The target is a DUF2007 domain-containing protein from Bacteroidota, possibly a single domain of it.

Target sequence: MKDWTIVYKASISSRAEIVKGVLKDRDIEAVIVNKKDSTVHISHGQIEVLVPNDHLLKAIKIVKDDITFE

Starting nanobody binder, numbered sequentially: QVQLVESGGGSVQAGGSLRLSCAASGQTSSIDIYGWFRQAPGKEREGVAALNTNDGRTYYADSVKGRFTVSLDNAKNTVYLQMNSLKPEDTALYYCAALILDSPDSPDGDGKTYWGQGTQVTVSA

Predicted complex (target, then binder):
Amino acid sequence: MKDWTIVYKASISSRAEIVKGVLKDRDIEAVIVNKKDSTVHISHGQIEVLVPNDHLLKAIKIVKDDITFE
Amino acid sequence: QVQLVESGGGSVQAGGSLRLSCAASGQTSSIDIYGWFRQAPGKEREGVAALNTNDGRTYYADSVKGRFTVSLDNAKNTVYLQMNSLKPEDTALYYCAALILDSPDSPDGDGKTYWGQGTQVTVSA
């Protein structure tokens, strides 16, 4: 099963870890891919949180409804 | 910023069909995923369908697979939900969602999710 989709991008790793934790608390496995290892940072959202496609719809709702940063 | 406006809701008899539309405006070229969600009275909002704009892949809830089809018209920035073989349990307020993974409007560059106001679908037995 290789079908994963990005549901969140963050510039701060602690935010990505919070998103992963919230998804895990709702039984959604999530992985973090840190794009800061690239030689050029030309976009916002350098750290990606990915979920399996089977959980994509639920994950989108959770990211919208349950996660707030200052 | 993205604005989403749903339309096409209404009342139909079981076995009927409806097509919902969601017109997106604003920074629409940045939208990575369109989604359709629904909320029936007394229930949580649940995912129905999603479309990845980069590769055209689609995803469906098990309860609607084979009956619903999500599609995108890039020229009109409009995502559709074709609903066939409708059942009374499909009755709900249907919402369009847009996920932008890289939002230039955020100081931290964090992604954004935008929601429409919803369109009602009622399926009578």

Every structure and binding outcome here is predicted from a model of the interface, not measured.

The S106R mutant's affinity probably stays level with that of the starting design. Neither serine nor arginine at this CDR3 position keeps a steady contact with the target. Elsewhere, the hydrogen bond from binder Y59 to target N53 and the packing of binder D108 on target R15 disappear, at little apparent cost. The serine stays.

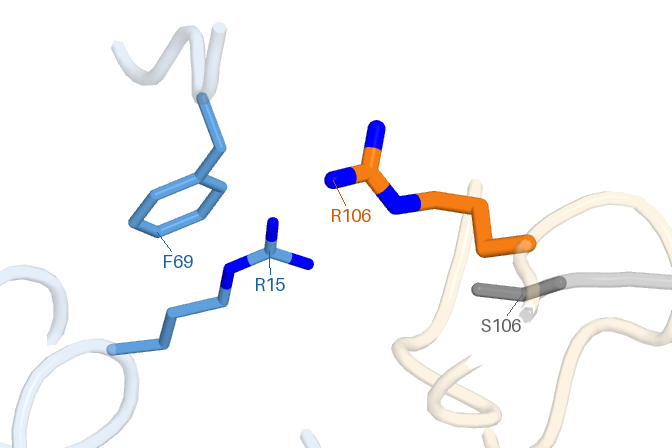
S106R near target R15 and F69, with the old side chain in gray, the new one in orange and target residues in blue. Here and below, any dashes link polar atoms that lie close in one sampled model; a bond that most other predictions lack is treated as absent in the text.

L101T, applied to this binder, is predicted to loosen binding. The CDR3 leucine rests against I6, V7 and K9 on a target strand, whereas the threonine mutant has no reliable modelled pose. A shorter, more polar side chain may cover this patch poorly, and the swap is dropped.

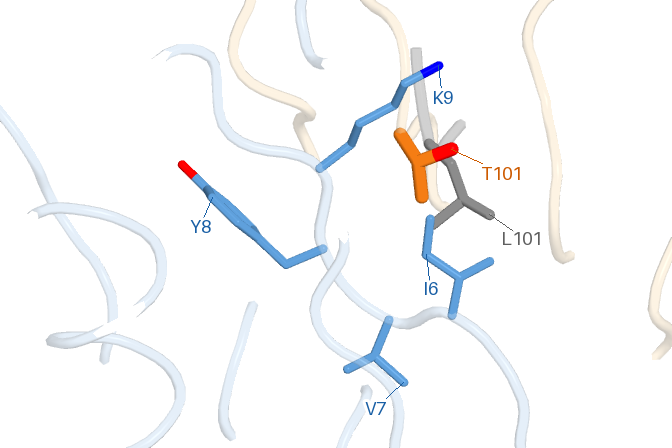
L101T beside target I6, V7, Y8 and K9.

Introduced into the binder, L101I lowers the predicted affinity. Again the model cannot place the binder with confidence. Isoleucine is as hydrophobic as leucine but, like threonine, branches next to the backbone, which suggests that shape matters against target I6, V7 and K9. Leucine remains.

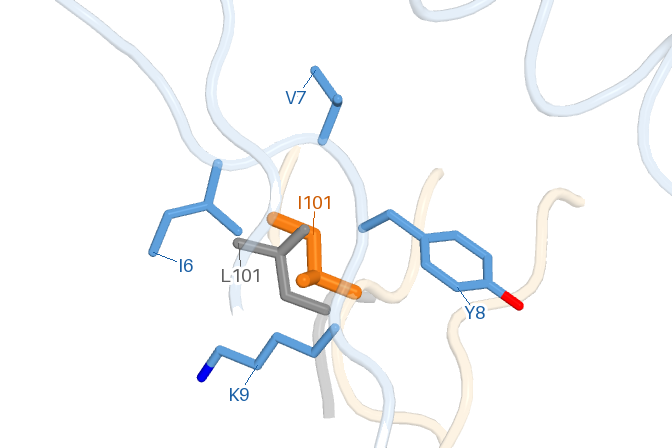
L101I beside target I6, V7, Y8 and K9.

The G111S mutant's affinity probably rises above that of the starting design. Glycine at this CDR3 position only grazes target Y8 and K9. Serine packs against Y8 and hydrogen-bonds to the backbone of K9 through both its own backbone and its side chain, plausibly fastening the loop to the strand.

Binder D102 also gains a salt bridge to target K9, and binder D110 a hydrogen bond to target S11, while binder D108 loses its bond to S11 and its packing on R15. This mutant becomes the best design so far.

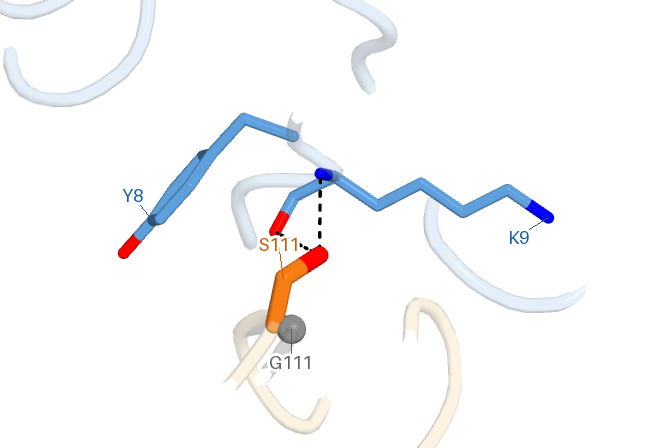
G111S beside target Y8 and K9.

A50L, applied to this binder, is expected to bind more loosely than the best design so far. The CDR2 alanine hardly reaches L56 and L57 on a target helix, while leucine packs on both and on I60. Binder E44 and D108 pick up contacts with target K61 and H44, respectively, but the salt bridge from binder D102 to target K9 goes. The contacts do not clearly explain the decline, and the swap is discarded.

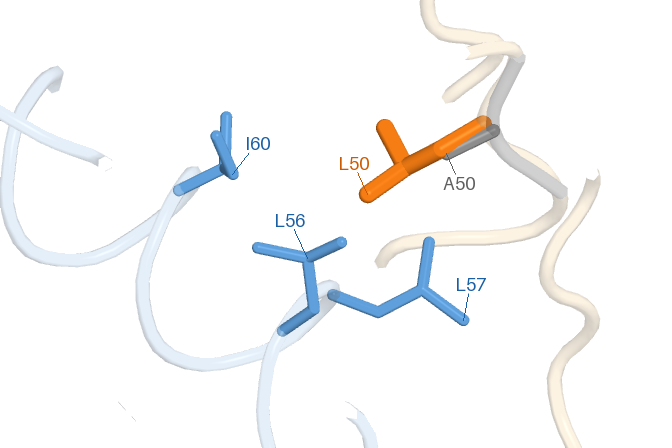
A50L beside target L56, L57 and I60.

Introduced into the binder, D110K compromises the predicted affinity. The CDR3 aspartate hydrogen-bonds to target Y8 and S11, packs on Y8 and A10, and forms a salt bridge with R15. Lysine merely brushes target K9, the pose shifts, and binder D102 and S111 lose their salt bridge and backbone pairing with K9. A positive charge is likely unwelcome near target R15, so aspartate stays.

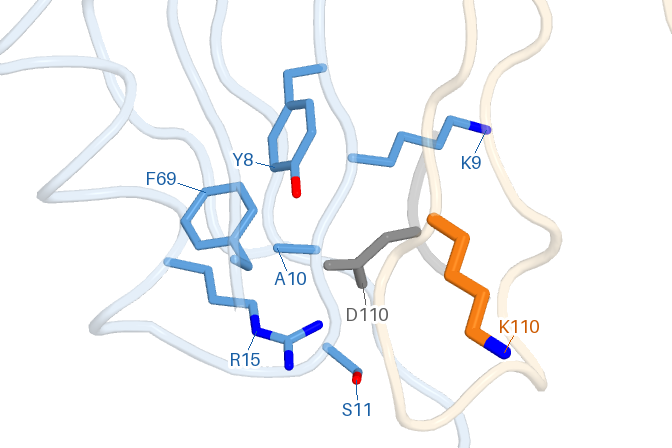
D110K with target Y8, K9, A10, S11, R15 and F69.

The T58A mutant's affinity probably matches that of the best design so far. This CDR2 position makes no lasting contact as either residue. A salt bridge appears between binder E44 and target K61 without a clear benefit, and the swap is not kept.

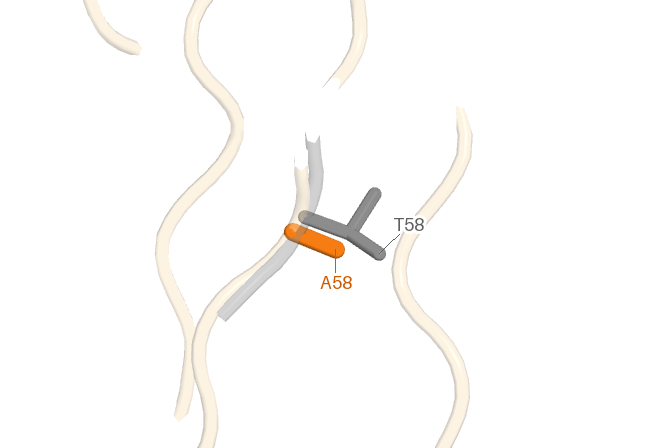
T58A, with no target residue close enough to draw.

P107E, applied to this binder, is predicted to bind about as well as the best design so far. Neither proline nor glutamate at this CDR3 position steadily engages the target, so the added charge seems to have no partner. Proline stays.

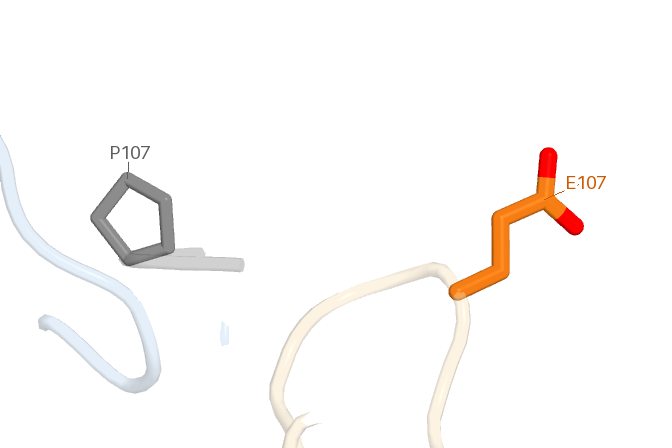
P107E, with the old binder overlaid on the new pose and no target residue near enough to show.

Introduced into the binder, S111M sharply reduces the predicted affinity. Serine packs on target Y8 and hydrogen-bonds to the K9 backbone, but with methionine no dependable pose emerges. The longer side chain lacks a hydroxyl and may not fit so close to the strand. Serine is retained.

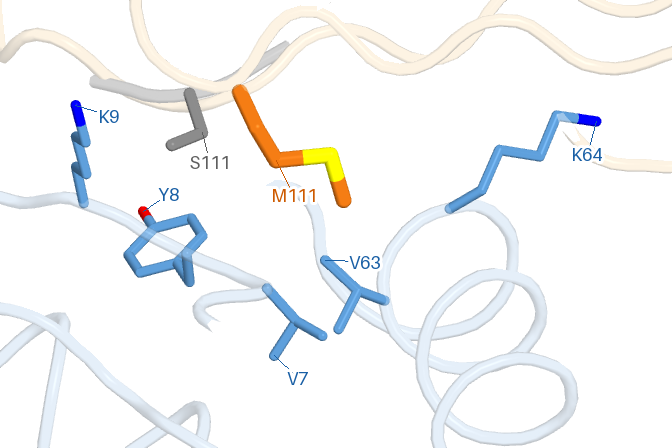
S111M with target V7, Y8, K9, V63 and K64.

The D102Y mutant's affinity probably stays level with that of the best design so far. The CDR3 aspartate's salt bridge to target K9 gives way to a tyrosine that packs on and hydrogen-bonds to target H44. One interaction may compensate for the other, or neither may count for much. The swap is not adopted.

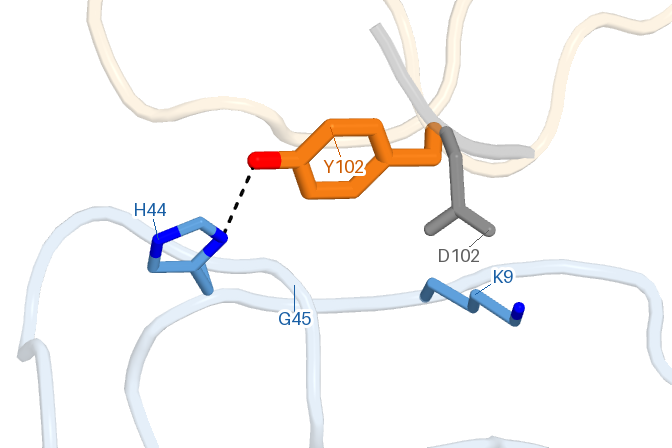
D102Y with target K9, H44 and G45.

S111L, applied to this binder, is predicted to yield a far looser complex. As with methionine, the model finds no convincing pose to replace the one in which serine meets target Y8 and K9. Both results suggest that this position has little room for hydrophobic bulk, and serine stays.

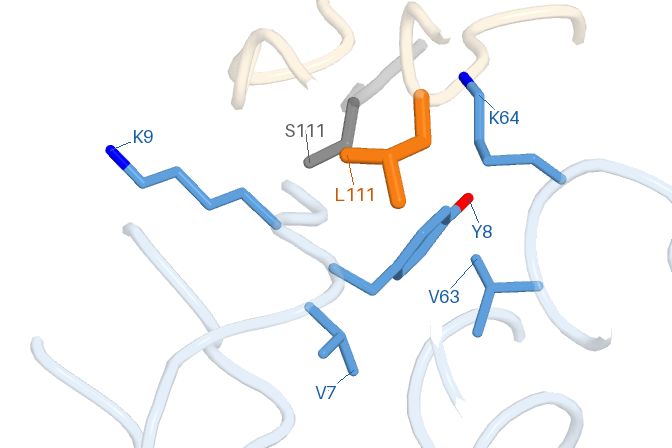
S111L with target V7, Y8, K9, V63 and K64.

Introduced into the binder, A50Q improves the predicted affinity. Where alanine only skims target L56 and L57, glutamine packs on both and hydrogen-bonds to the side chain and backbone of target N53. Leucine added packing here too and fared worse, so the polar tip is the likely advantage.

Binder I33 now packs on target L56 and binder E44 pairs with target K61, although binder R45 comes close to the like-charged target K64. Binder Y59 stops packing on target N53 and L56, and binder L101 leaves target V7. This mutant, which also carries G111S, is now the best design so far.

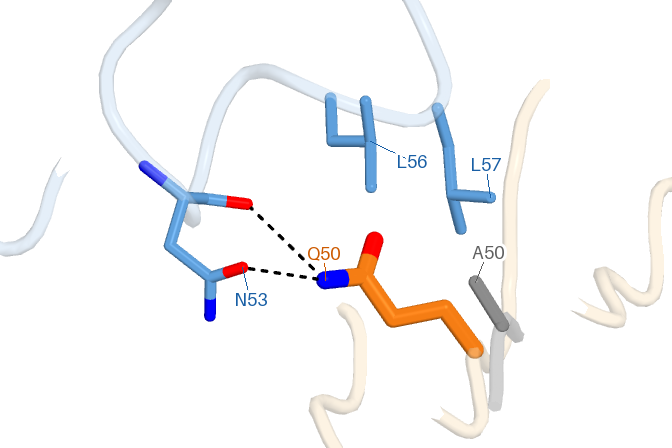
A50Q beside target N53, L56 and L57.

The I33G mutant's affinity probably sinks far below that of the best design so far. The CDR1 isoleucine lies against target L56, and with glycine the binder's placement becomes uncertain. Removing the side chain may both uncover the target leucine and make CDR1 more flexible. Isoleucine is kept.

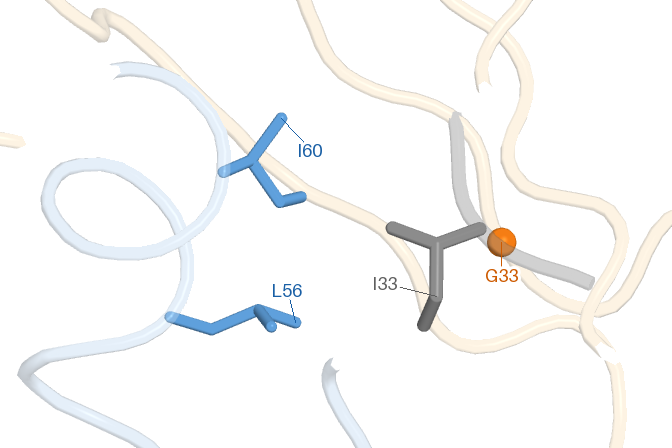
I33G near target L56 and I60.

D102G, applied to this binder, is expected to weaken binding. Aspartate packs on target K9 and pairs with its charge, while glycine scarcely touches it, though binder L101 gains packing on target Y8. Tyrosine gave up the salt bridge without a clear penalty, so the cost here may come from having no side chain or a more flexible loop. The swap is dropped.

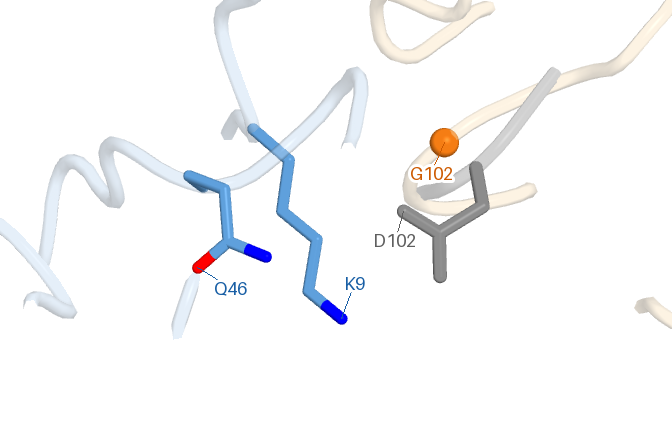
D102G near target K9 and Q46.

Introduced into the binder, T113Q greatly improves the predicted affinity. The CDR3 threonine makes only glancing contact with I60 on the target helix. The longer glutamine packs on I60 and hydrogen-bonds to its backbone, a combination that probably accounts for the gain. Binder S111 also gains packing on target K9, while binder W115 loses its contact with I60. T113Q joins A50Q and G111S in the best design so far.

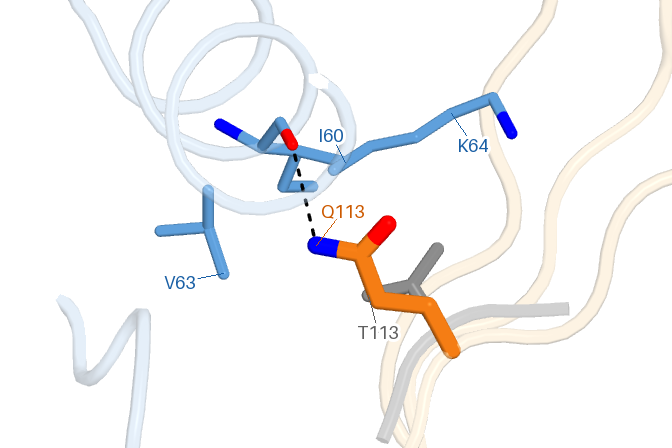
T113Q beside target I60, V63 and K64.

The D102S mutant's affinity probably remains close to that of the best design so far. Serine gives up the salt bridge and most of the contact with target K9, and binder S111 no longer packs there. The salt bridge thus looks dispensable, and glycine's penalty may owe more to flexibility, although the two swaps were made in different backgrounds. Aspartate stays.

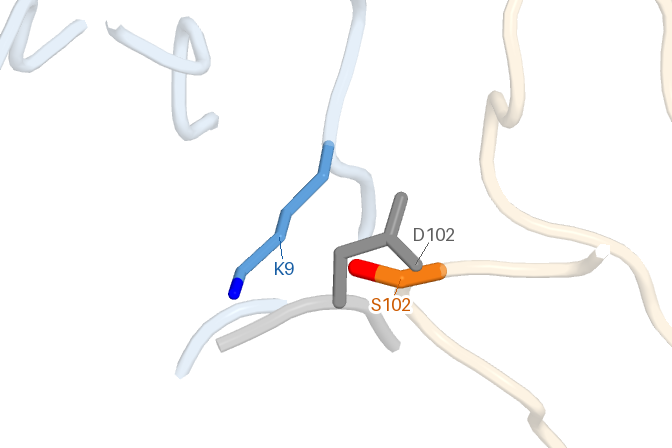
D102S near target K9.

G35Y, applied to this binder, is predicted to give looser binding. The CDR1 glycine is only just in contact with target L57, whereas tyrosine packs on L56, L57 and I60. Binder Y59, L101 and Q113 gain contacts with target L57, K9 and K64, respectively, while binder D102 stops packing on K9. These mostly added contacts do not explain the result, though the ring may crowd the helix. Glycine remains.

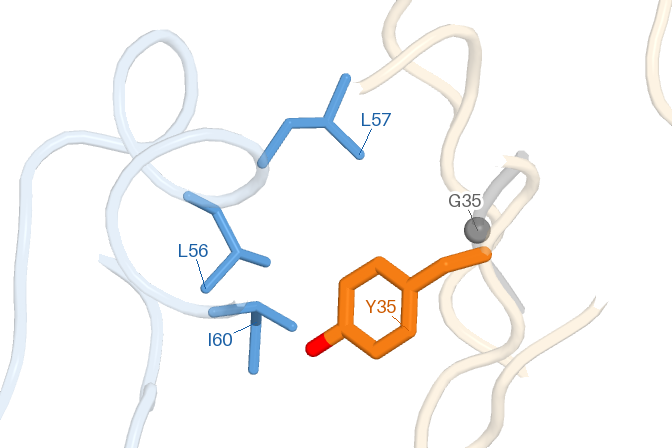
G35Y beside target L56, L57 and I60.

Introduced into the binder, I33M roughly conserves the predicted affinity. Methionine packs on target L56 just as isoleucine does. Together with the glycine result, this suggests a need for hydrophobic cover with some freedom of shape. The swap is not carried forward.

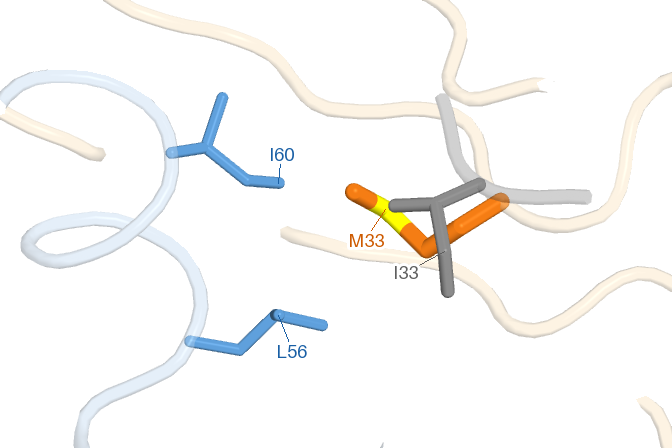
I33M near target L56 and I60.

The best design overall is A50Q/G111S/T113Q, which has a confidently modelled interface and is predicted to bind far better than the starting nanobody.

Final sequence: QVQLVESGGGSVQAGGSLRLSCAASGQTSSIDIYGWFRQAPGKEREGVAQLNTNDGRTYYADSVKGRFTVSLDNAKNTVYLQMNSLKPEDTALYYCAALILDSPDSPDGDSKQYWGQGTQVTVSA

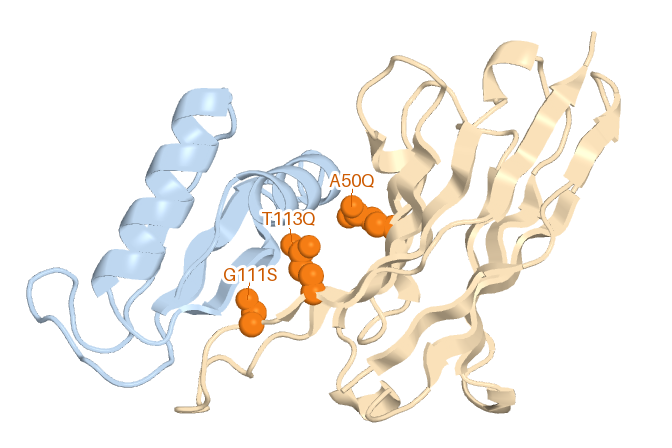
The final complex, with the target in pale blue, the binder in pale orange and the side chains that differ from the start as orange spheres.

The predictions favor a binder that holds two parts of this target. Along the target strand and loop from I6 to S11, they favor leucine at binder position 101, a small hydrogen-bonding serine at 111 against the backbone of target K9, and aspartate at 110, facing target Y8, S11 and R15.

On the target helix, they favor side chains that both pack and hydrogen-bond: glutamine at binder position 50 for target N53, L56 and L57, and glutamine at 113 for target I60. Binder position 33 suits a hydrophobic residue, isoleucine or methionine, over target L56. The binder's framework residues F37, R45 and W115 also pack on this helix, though their contributions are untested.

Binder positions 58, 106 and 107 appear indifferent to the swaps tried, and 102 accepts aspartate, serine or tyrosine. In the binder, the predictions argue against threonine or isoleucine at 101, lysine at 110, bulky hydrophobic residues at 111, and glycine at 33 or 102. They also disfavor tyrosine at 35 and leucine at 50, where extra packing on the target helix comes with weaker predicted binding.